User: The target is a CYTH domain-containing protein from Staphylococcus massiliensis, and the binder is a 63-residue minibinder.

Target sequence: MAIEKEIEYKQLLNEDEYNQLLAAYFSDETSFTQVNYYIDTENLDLLNQLLALRIREKNGNYEMTLKVPAEVGLTEFNFRVDEKPEIDAAISEDQLPKDISNKLKAHDIDLSALKVLGSLETKRYETRHQDNLIVLDQSTYLDQQDFELEYEVVDAVKGYEAFQAILKAFDITHEIPDNKVKRFFDRKKALLK

Starting binder: SKKLRKLKRIIELAIILIKRIIRVYEEIEELKKEGKPRYEPPIEYLYQEMKKDFEMLINVLNQ

The two are predicted to dock like this:
């Protein structure tokens, strides 16, 4: 039995590295933008139970996702929603799909305390490289900006060799970064102190 | 009571994280049978995943 995993390698970049990679791999590509709006209480009651609630905006469409930890993987509740979130705005119970509101209540979440804590906007380029997907991100969230290379691969060993060859060509020493969600919430916690 | 419900949820989260850590450990052991060095990817990425799960477990237990 094989469980197929999406395998990807990630590297944070400085701006010069981002611009070099953009020119080298994405000169004929156009970017797109997606925005993740993260919803929690000020006390991070969802995060403290390993729950994650967001609205993702892409191409004028909005999707609310609740991620719930599970014994294997995670459980997602995904629903289209019609309203653009506003940062710092409260989320009323009638803005939540019933399945999501019921799940949050089962976790003793005070729905009246839910608000949009902030957003993470990503400008993304993606294209093919040696049967793999190469992705270049510029992300803005809270008072931060960062740049990131992602390399989504089929074969972990061959894909890693290709990823390392890209980094070596641009004199980048590989360090595994935290994911975007963790970077957002780490910064949010720091600002709330 | 709220205190007992909170304790129950802490225990449930801890069990989920422990089982994830065990699964990552088993995957690392399988890759070692293929002869890969301990600290080279993909094994290094799996160790980082396990480390993150341990950190979350500690945080959950300290609530």
């Amino acid at each position: 039995m094989a469980i197929e995993k999406e395998i990807e390698y990630k590297q944070l970049l400085n701006e010069d590295e981002y611009n070099q990679l953009l020119a080298a791999y994405f000169s004929d590509e156009t970017s797109f933008t997606q925005v993740n709006y993260y919803i929690d209480t000020e006390n991070l009651d969802l995060l403290n139970q390993l729950l994650a609630l967001r609205i993702r905006e892409k191409n004028g469409n909005y999707e609310m996702t609740l991620k719930v930890p599970a014994e294997v993987g995670l459980t997602e509740f995904n629903f289209r929603v019609d309203e653009k979130p506003e940062i710092d705005a409260a989320i009323s119970e009638d803005q939540l799909p019933k399945d999501i509101s019921n799940k949050l209540k089962a976790h003793d979440i005070d729905l009246s305390a839910l608000k949009v804590l902030g957003s993470l906007e990503t400008k993304r380029y993606e294209t093919r490289h040696q049967d793999n997907l190469i992705v270049l991100d510029q992300s803005t969230y809270l008072d931060q900006q960062d740049f990131e290379l992602e390399y989504e691969v089929v074969d972990a060993v061959k894909g890693y060799e290709a990823f390392q060859a890209i980094l070596k060509a641009f004199d980048i020493t590989h360090e595994i970064p935290d994911n975007k969600v963790k970077r957002f919430f780490d910064r949010k916690k720091a600002l709330l102190k | 009571s709220k205190k007992l419900r909170k304790l129950k949820r802490i225990i449930e989260l801890a069990i989920i994280l422990i089982k994830r850590i065990i699964r990552v450990y088993e995957e690392i052991e399988e890759l070692k049978k293929e002869g890969k060095p301990r600290y080279e990817p993909p094994i290094e990425y799996l160790y980082q995943e396990m480390k993150k799960d341990f950190e979350m477990l500690i945080n959950v237990l300290n609530q």

What is the site like?

Advisor: The binder's first helix lies along target Leu50, the Ala70–Gly73 loop and Asp108. Its second helix meets target Tyr9, Ala156, Tyr160 and the His174–Asp178 loop. All structures and binding effects here are computed, and none has been tested experimentally.

User: Mutations are in the binder, and each trial is compared with the template, the best design so far. What about Leu17→Ile with Glu44→Met? Leu17 touches target Leu50, and Glu44 touches Ile176.

Advisor: The pair is predicted to destabilize the complex, so the template stays. No reliable pose emerges, leaving the cause unclear.

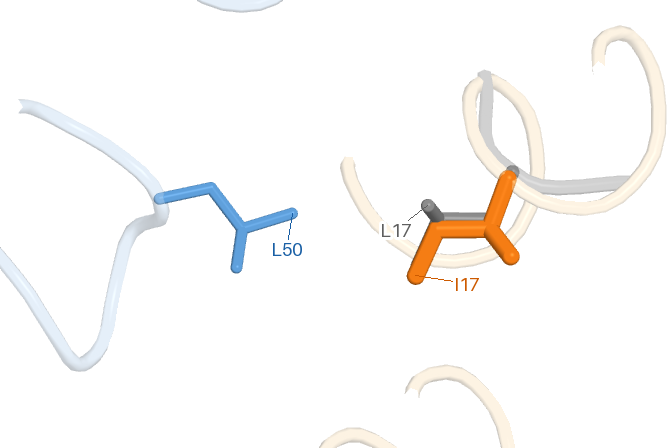
Leu17→Ile near target Leu50, with the old side chain gray, the new one orange and target residues blue. These views use one predicted model apiece and draw its polar contacts as dashes; the text follows the consensus of the predictions, so the two can differ.

User: And Met56→Gln? This second-helix methionine only grazes target Leu50.

Advisor: It is predicted to boost binding and becomes the template. Gln56 rests against Leu50 and hydrogen-bonds to the backbone of target Leu47. Its amide may supply an anchor that methionine cannot, though contacts also shift elsewhere.

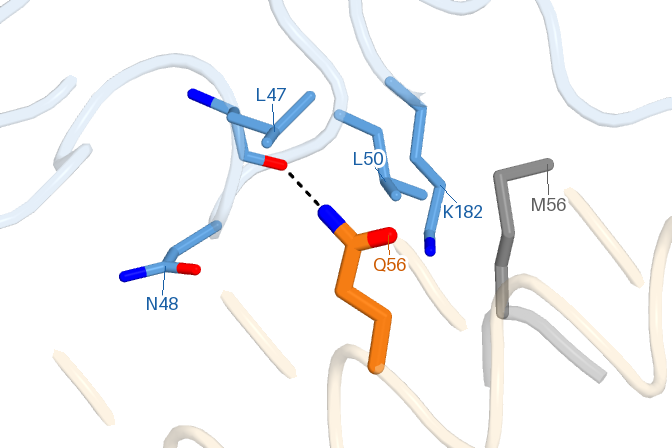
Met56→Gln with target Leu47, Asn48, Leu50 and Lys182.

User: What if Gln56→Ile replaces that side chain, which contacts target Leu47 and Leu50?

Advisor: The variant is predicted to bind far worse and is dropped. Ile56 still touches Leu50 but loses the hydrogen bond. Its branching near the backbone may also fit less well than glutamine or methionine.

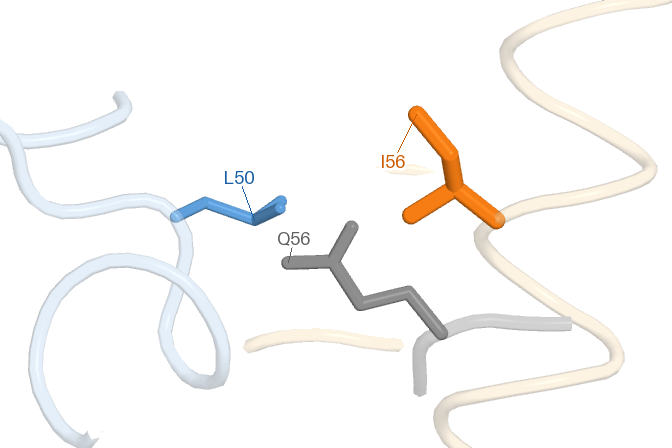
Gln56→Ile beside target Leu50.

User: How about Leu31→Tyr with Pro42→Met? Both old residues touch target Val157, and Pro42 also meets Tyr9 and Tyr160.

Advisor: Together they are computed to be unfavorable, and the template stands. Tyr31 keeps Val157, reaches Lys158 and hydrogen-bonds to target Asp155, while Met42 trades Tyr9 for Ala156. Binder Tyr45 loses a hydrogen bond and Gln48 its contact with Ile176, so the second helix may sit less well. Neither mutation can be blamed alone.

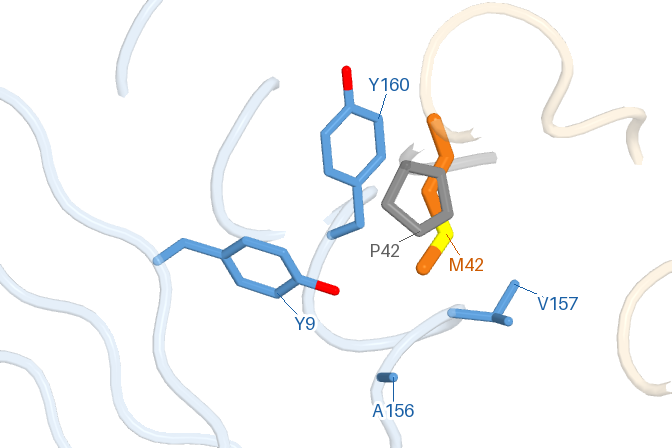
Pro42→Met among target Tyr9, Ala156, Val157 and Tyr160.

User: Next is Ile16→Lys with Ile28→Val. In the first helix, Ile16 lies against target Pro69, Ala70 and Glu71, and Ile28 against Val157.

Advisor: This design is much less likely to bind, by the model, and is set aside. It has no dependable pose. A charge in a nonpolar contact could be costly, as could shortening residue 28, but the effects cannot be separated.

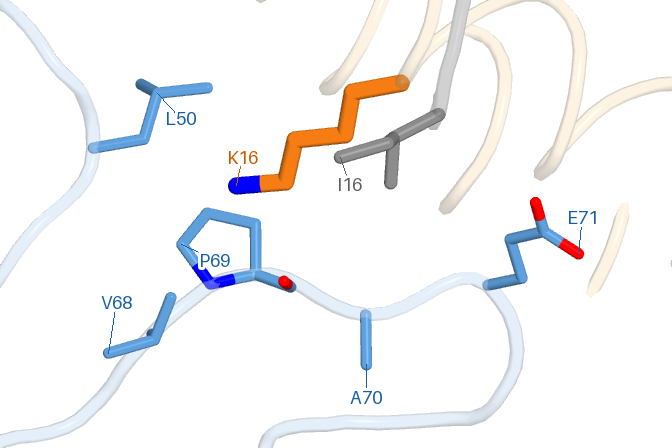
Ile16→Lys near target Leu50 and the Val68–Glu71 stretch.

User: What does Ile16→Leu do against that same target stretch?

Advisor: Predicted binding hardly changes, so Ile16 stays. Leucine keeps Pro69 and Ala70 and loses Glu71, suggesting that either nonpolar shape serves.

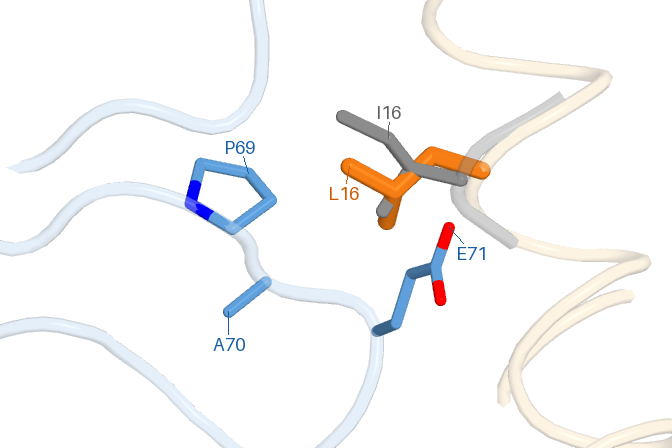
Ile16→Leu with target Pro69, Ala70 and Glu71.

User: And Pro42→Met with Glu49→Leu? Pro42 meets target Tyr9, Val157 and Tyr160, while Glu49, further along the second helix, just brushes Ile176.

Advisor: The combination is predicted to stabilize the complex and becomes the template. Met42 keeps proline's partners and adds Ala156, Leu49 settles against Ile176, and binder Arg38 gains a salt bridge to target Glu161. Fuller coverage of nonpolar surface probably helps. Still, Met42 also appeared in an unfavorable pair, and neither mutation is tested alone.

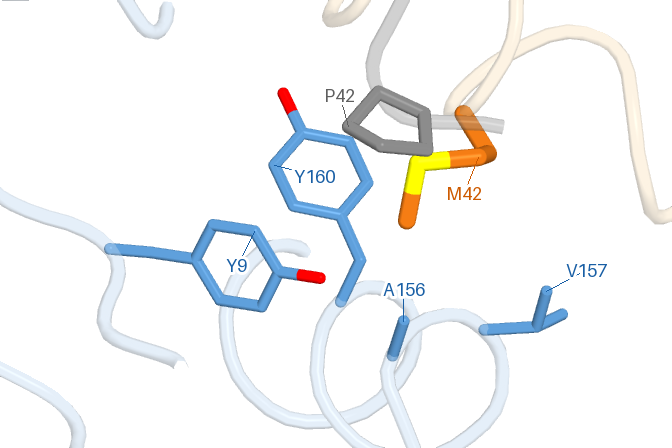
Pro42→Met with target Tyr9, Ala156, Val157 and Tyr160.

User: What about Met42→Val with Tyr45→Leu? Met42 covers target Tyr9, Ala156, Val157 and Tyr160, and Tyr45 touches Tyr9, Tyr160, His174 and Ile176.

Advisor: These are predicted to diminish binding sharply and are not kept. Val42 loses Tyr9 and Ala156, and Leu45 loses His174. Binder Gln48 also gives up its hydrogen bonds to the backbone of His174 and Ile176. The smaller pair probably underfills this patch.

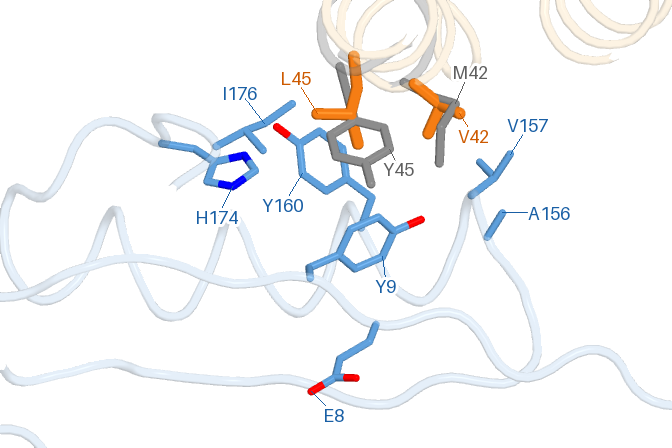
Tyr45→Leu and Met42→Val near target Tyr9, Ala156, Val157, Tyr160, His174 and Ile176.

User: How does Ile16→Leu fare with Glu27→Met? Ile16 now touches target Ala70, and Glu27 has no lasting target contact.

Advisor: The variant is predicted to bind about as well, leaving the template in place. Leu16 adds Pro69 to no evident benefit, and Met27 finds no steady partner.

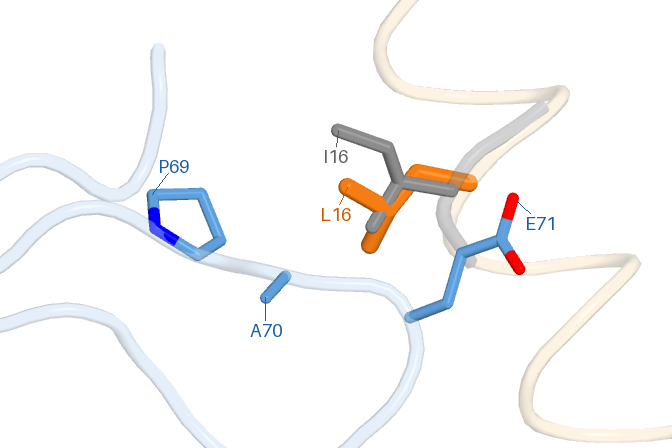
Ile16→Leu beside target Pro69, Ala70 and Glu71.

User: And Tyr47→Lys with Gln56→Met? Tyr47 makes no consistent target contact, and Gln56 touches target Leu50.

Advisor: The pair is computed to be roughly neutral and is not adopted. Lys47 stays unengaged, and Met56 keeps Leu50. This template already lacks the hydrogen bond from Gln56 to Leu47, which may be why glutamine's earlier advantage does not show.

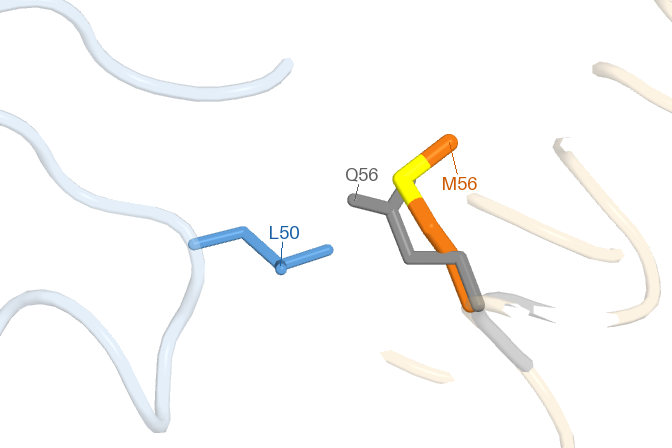
Gln56→Met next to target Leu50.

User: What happens with Arg20→Leu? This first-helix arginine touches target Glu71 and hydrogen-bonds to the backbone of Ala70 and Gly73.

Advisor: It is predicted to destabilize the complex severely, so Arg20 stays. Leucine touches Ala70, Glu71 and Val72 but cannot make those bonds, and binder Leu13 and Leu17 lose target Leu50. Arginine's hold on the loop's backbone carbonyls probably positions the helix, and hydrogen bonds gained elsewhere do not compensate.

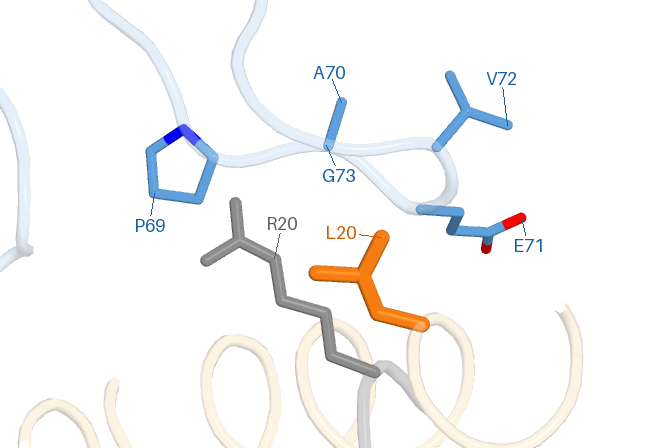
Arg20→Leu along the target's Pro69–Gly73 stretch.

User: How about Pro41→Asp with Met42→Pro? Both old residues touch target Tyr160, and Met42 also reaches Tyr9, Ala156 and Val157.

Advisor: By the model, this design is far less likely to bind, and it is discarded. Asp41 keeps Tyr160, but Pro42 loses Tyr9 and Ala156, and binder Gln48 again loses its hydrogen bonds. The resemblance to the Val42 variant suggests that a short residue 42 costs something, though aspartate may contribute.

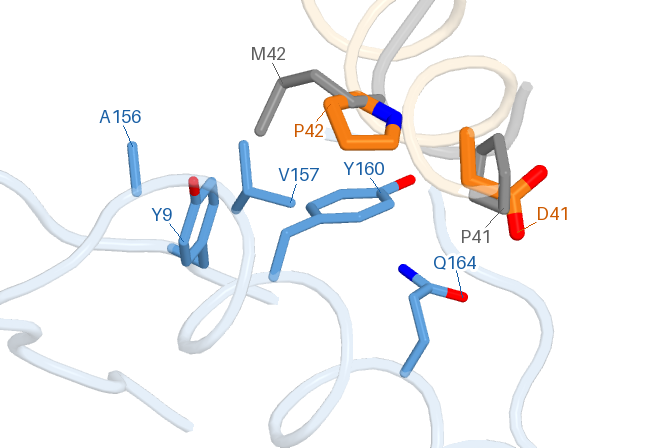
Met42→Pro and Pro41→Asp with target Tyr9, Ala156, Val157, Tyr160 and Gln164.

User: What about Pro41→Asn alone, where proline meets target Tyr160?

Advisor: No real change in binding is predicted, and Pro41 remains. Asparagine keeps the contact, so the proline ring seems dispensable.

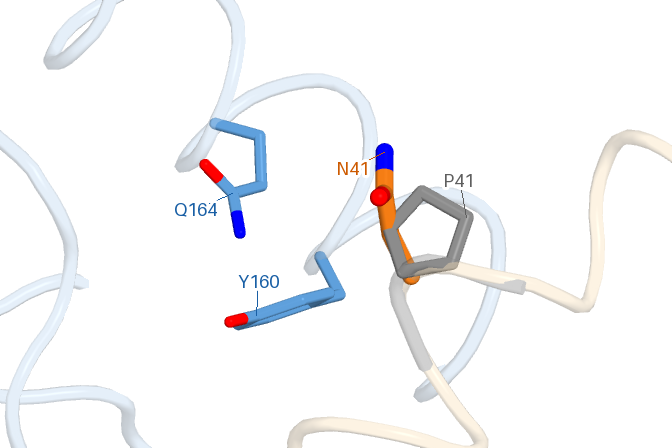
Pro41→Asn near target Tyr160 and Gln164.

User: And Pro37→Glu, at a second-helix position with no stable target contact?

Advisor: It is computed to make little difference, and the template holds. Glu37 also finds no partner, which likely explains the tolerance.

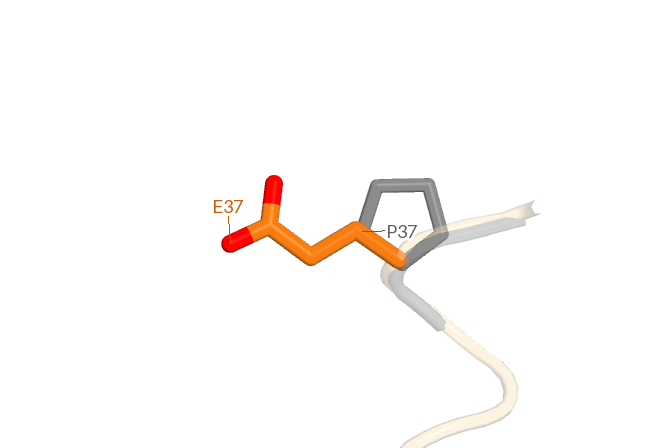
Pro37→Glu, with no target residue close enough to draw.

User: What about Arg5→Gly? Early in the first helix, Arg5 forms a salt bridge with target Asp108.

Advisor: Predicted binding is about the same, so the template is retained. Glycine loses the bridge, which apparently adds little, perhaps because binder Arg9 also pairs with Asp108 in the template.

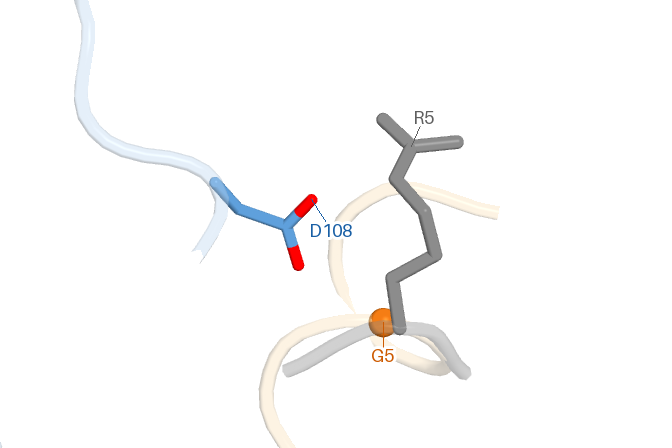
Arg5→Gly beside target Asp108.

User: Which design is best overall, and what does this target want?

Advisor: The best carries Met56→Gln, Pro42→Met and Glu49→Leu, and is predicted to bind far better than the start.

Final binder: SKKLRKLKRIIELAIILIKRIIRVYEEIEELKKEGKPRYEPMIEYLYQLMKKDFEQLINVLNQ

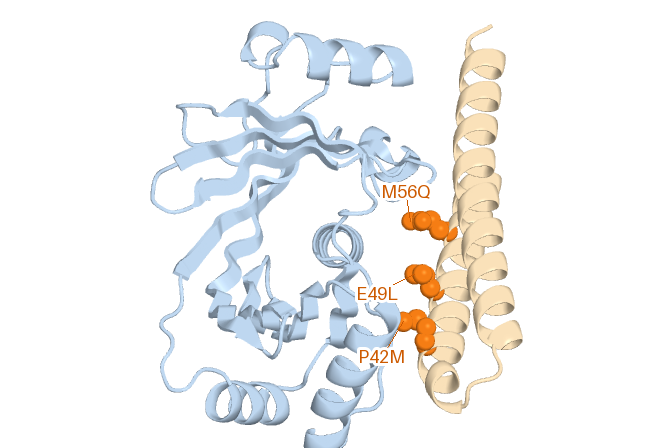
The final complex, with the target pale blue, the binder pale orange and the changed side chains as orange spheres.

The predictions favor arginine at binder position 20, bonding to the backbone of target Ala70 and Gly73. They also favor large side chains over the target's Tyr9, Val157, Tyr160 and Ile176 surface: Met42, Tyr45 and Leu49, although the evidence for these comes from paired mutations. Binder Gln48 adds hydrogen bonds to the neighboring backbone.

Near target Leu50, the favored design keeps Leu13 and Leu17, with unbranched glutamine at 56, where methionine can also serve. Position 16 accepts isoleucine or leucine, and positions 5, 27, 37, 41 and 47 tolerate the neutral-outcome substitutions described above.

The predictions argue against leucine at 20 and isoleucine at 56. Less certainly, they also disfavor lysine at 16 and smaller side chains at 42 and 45.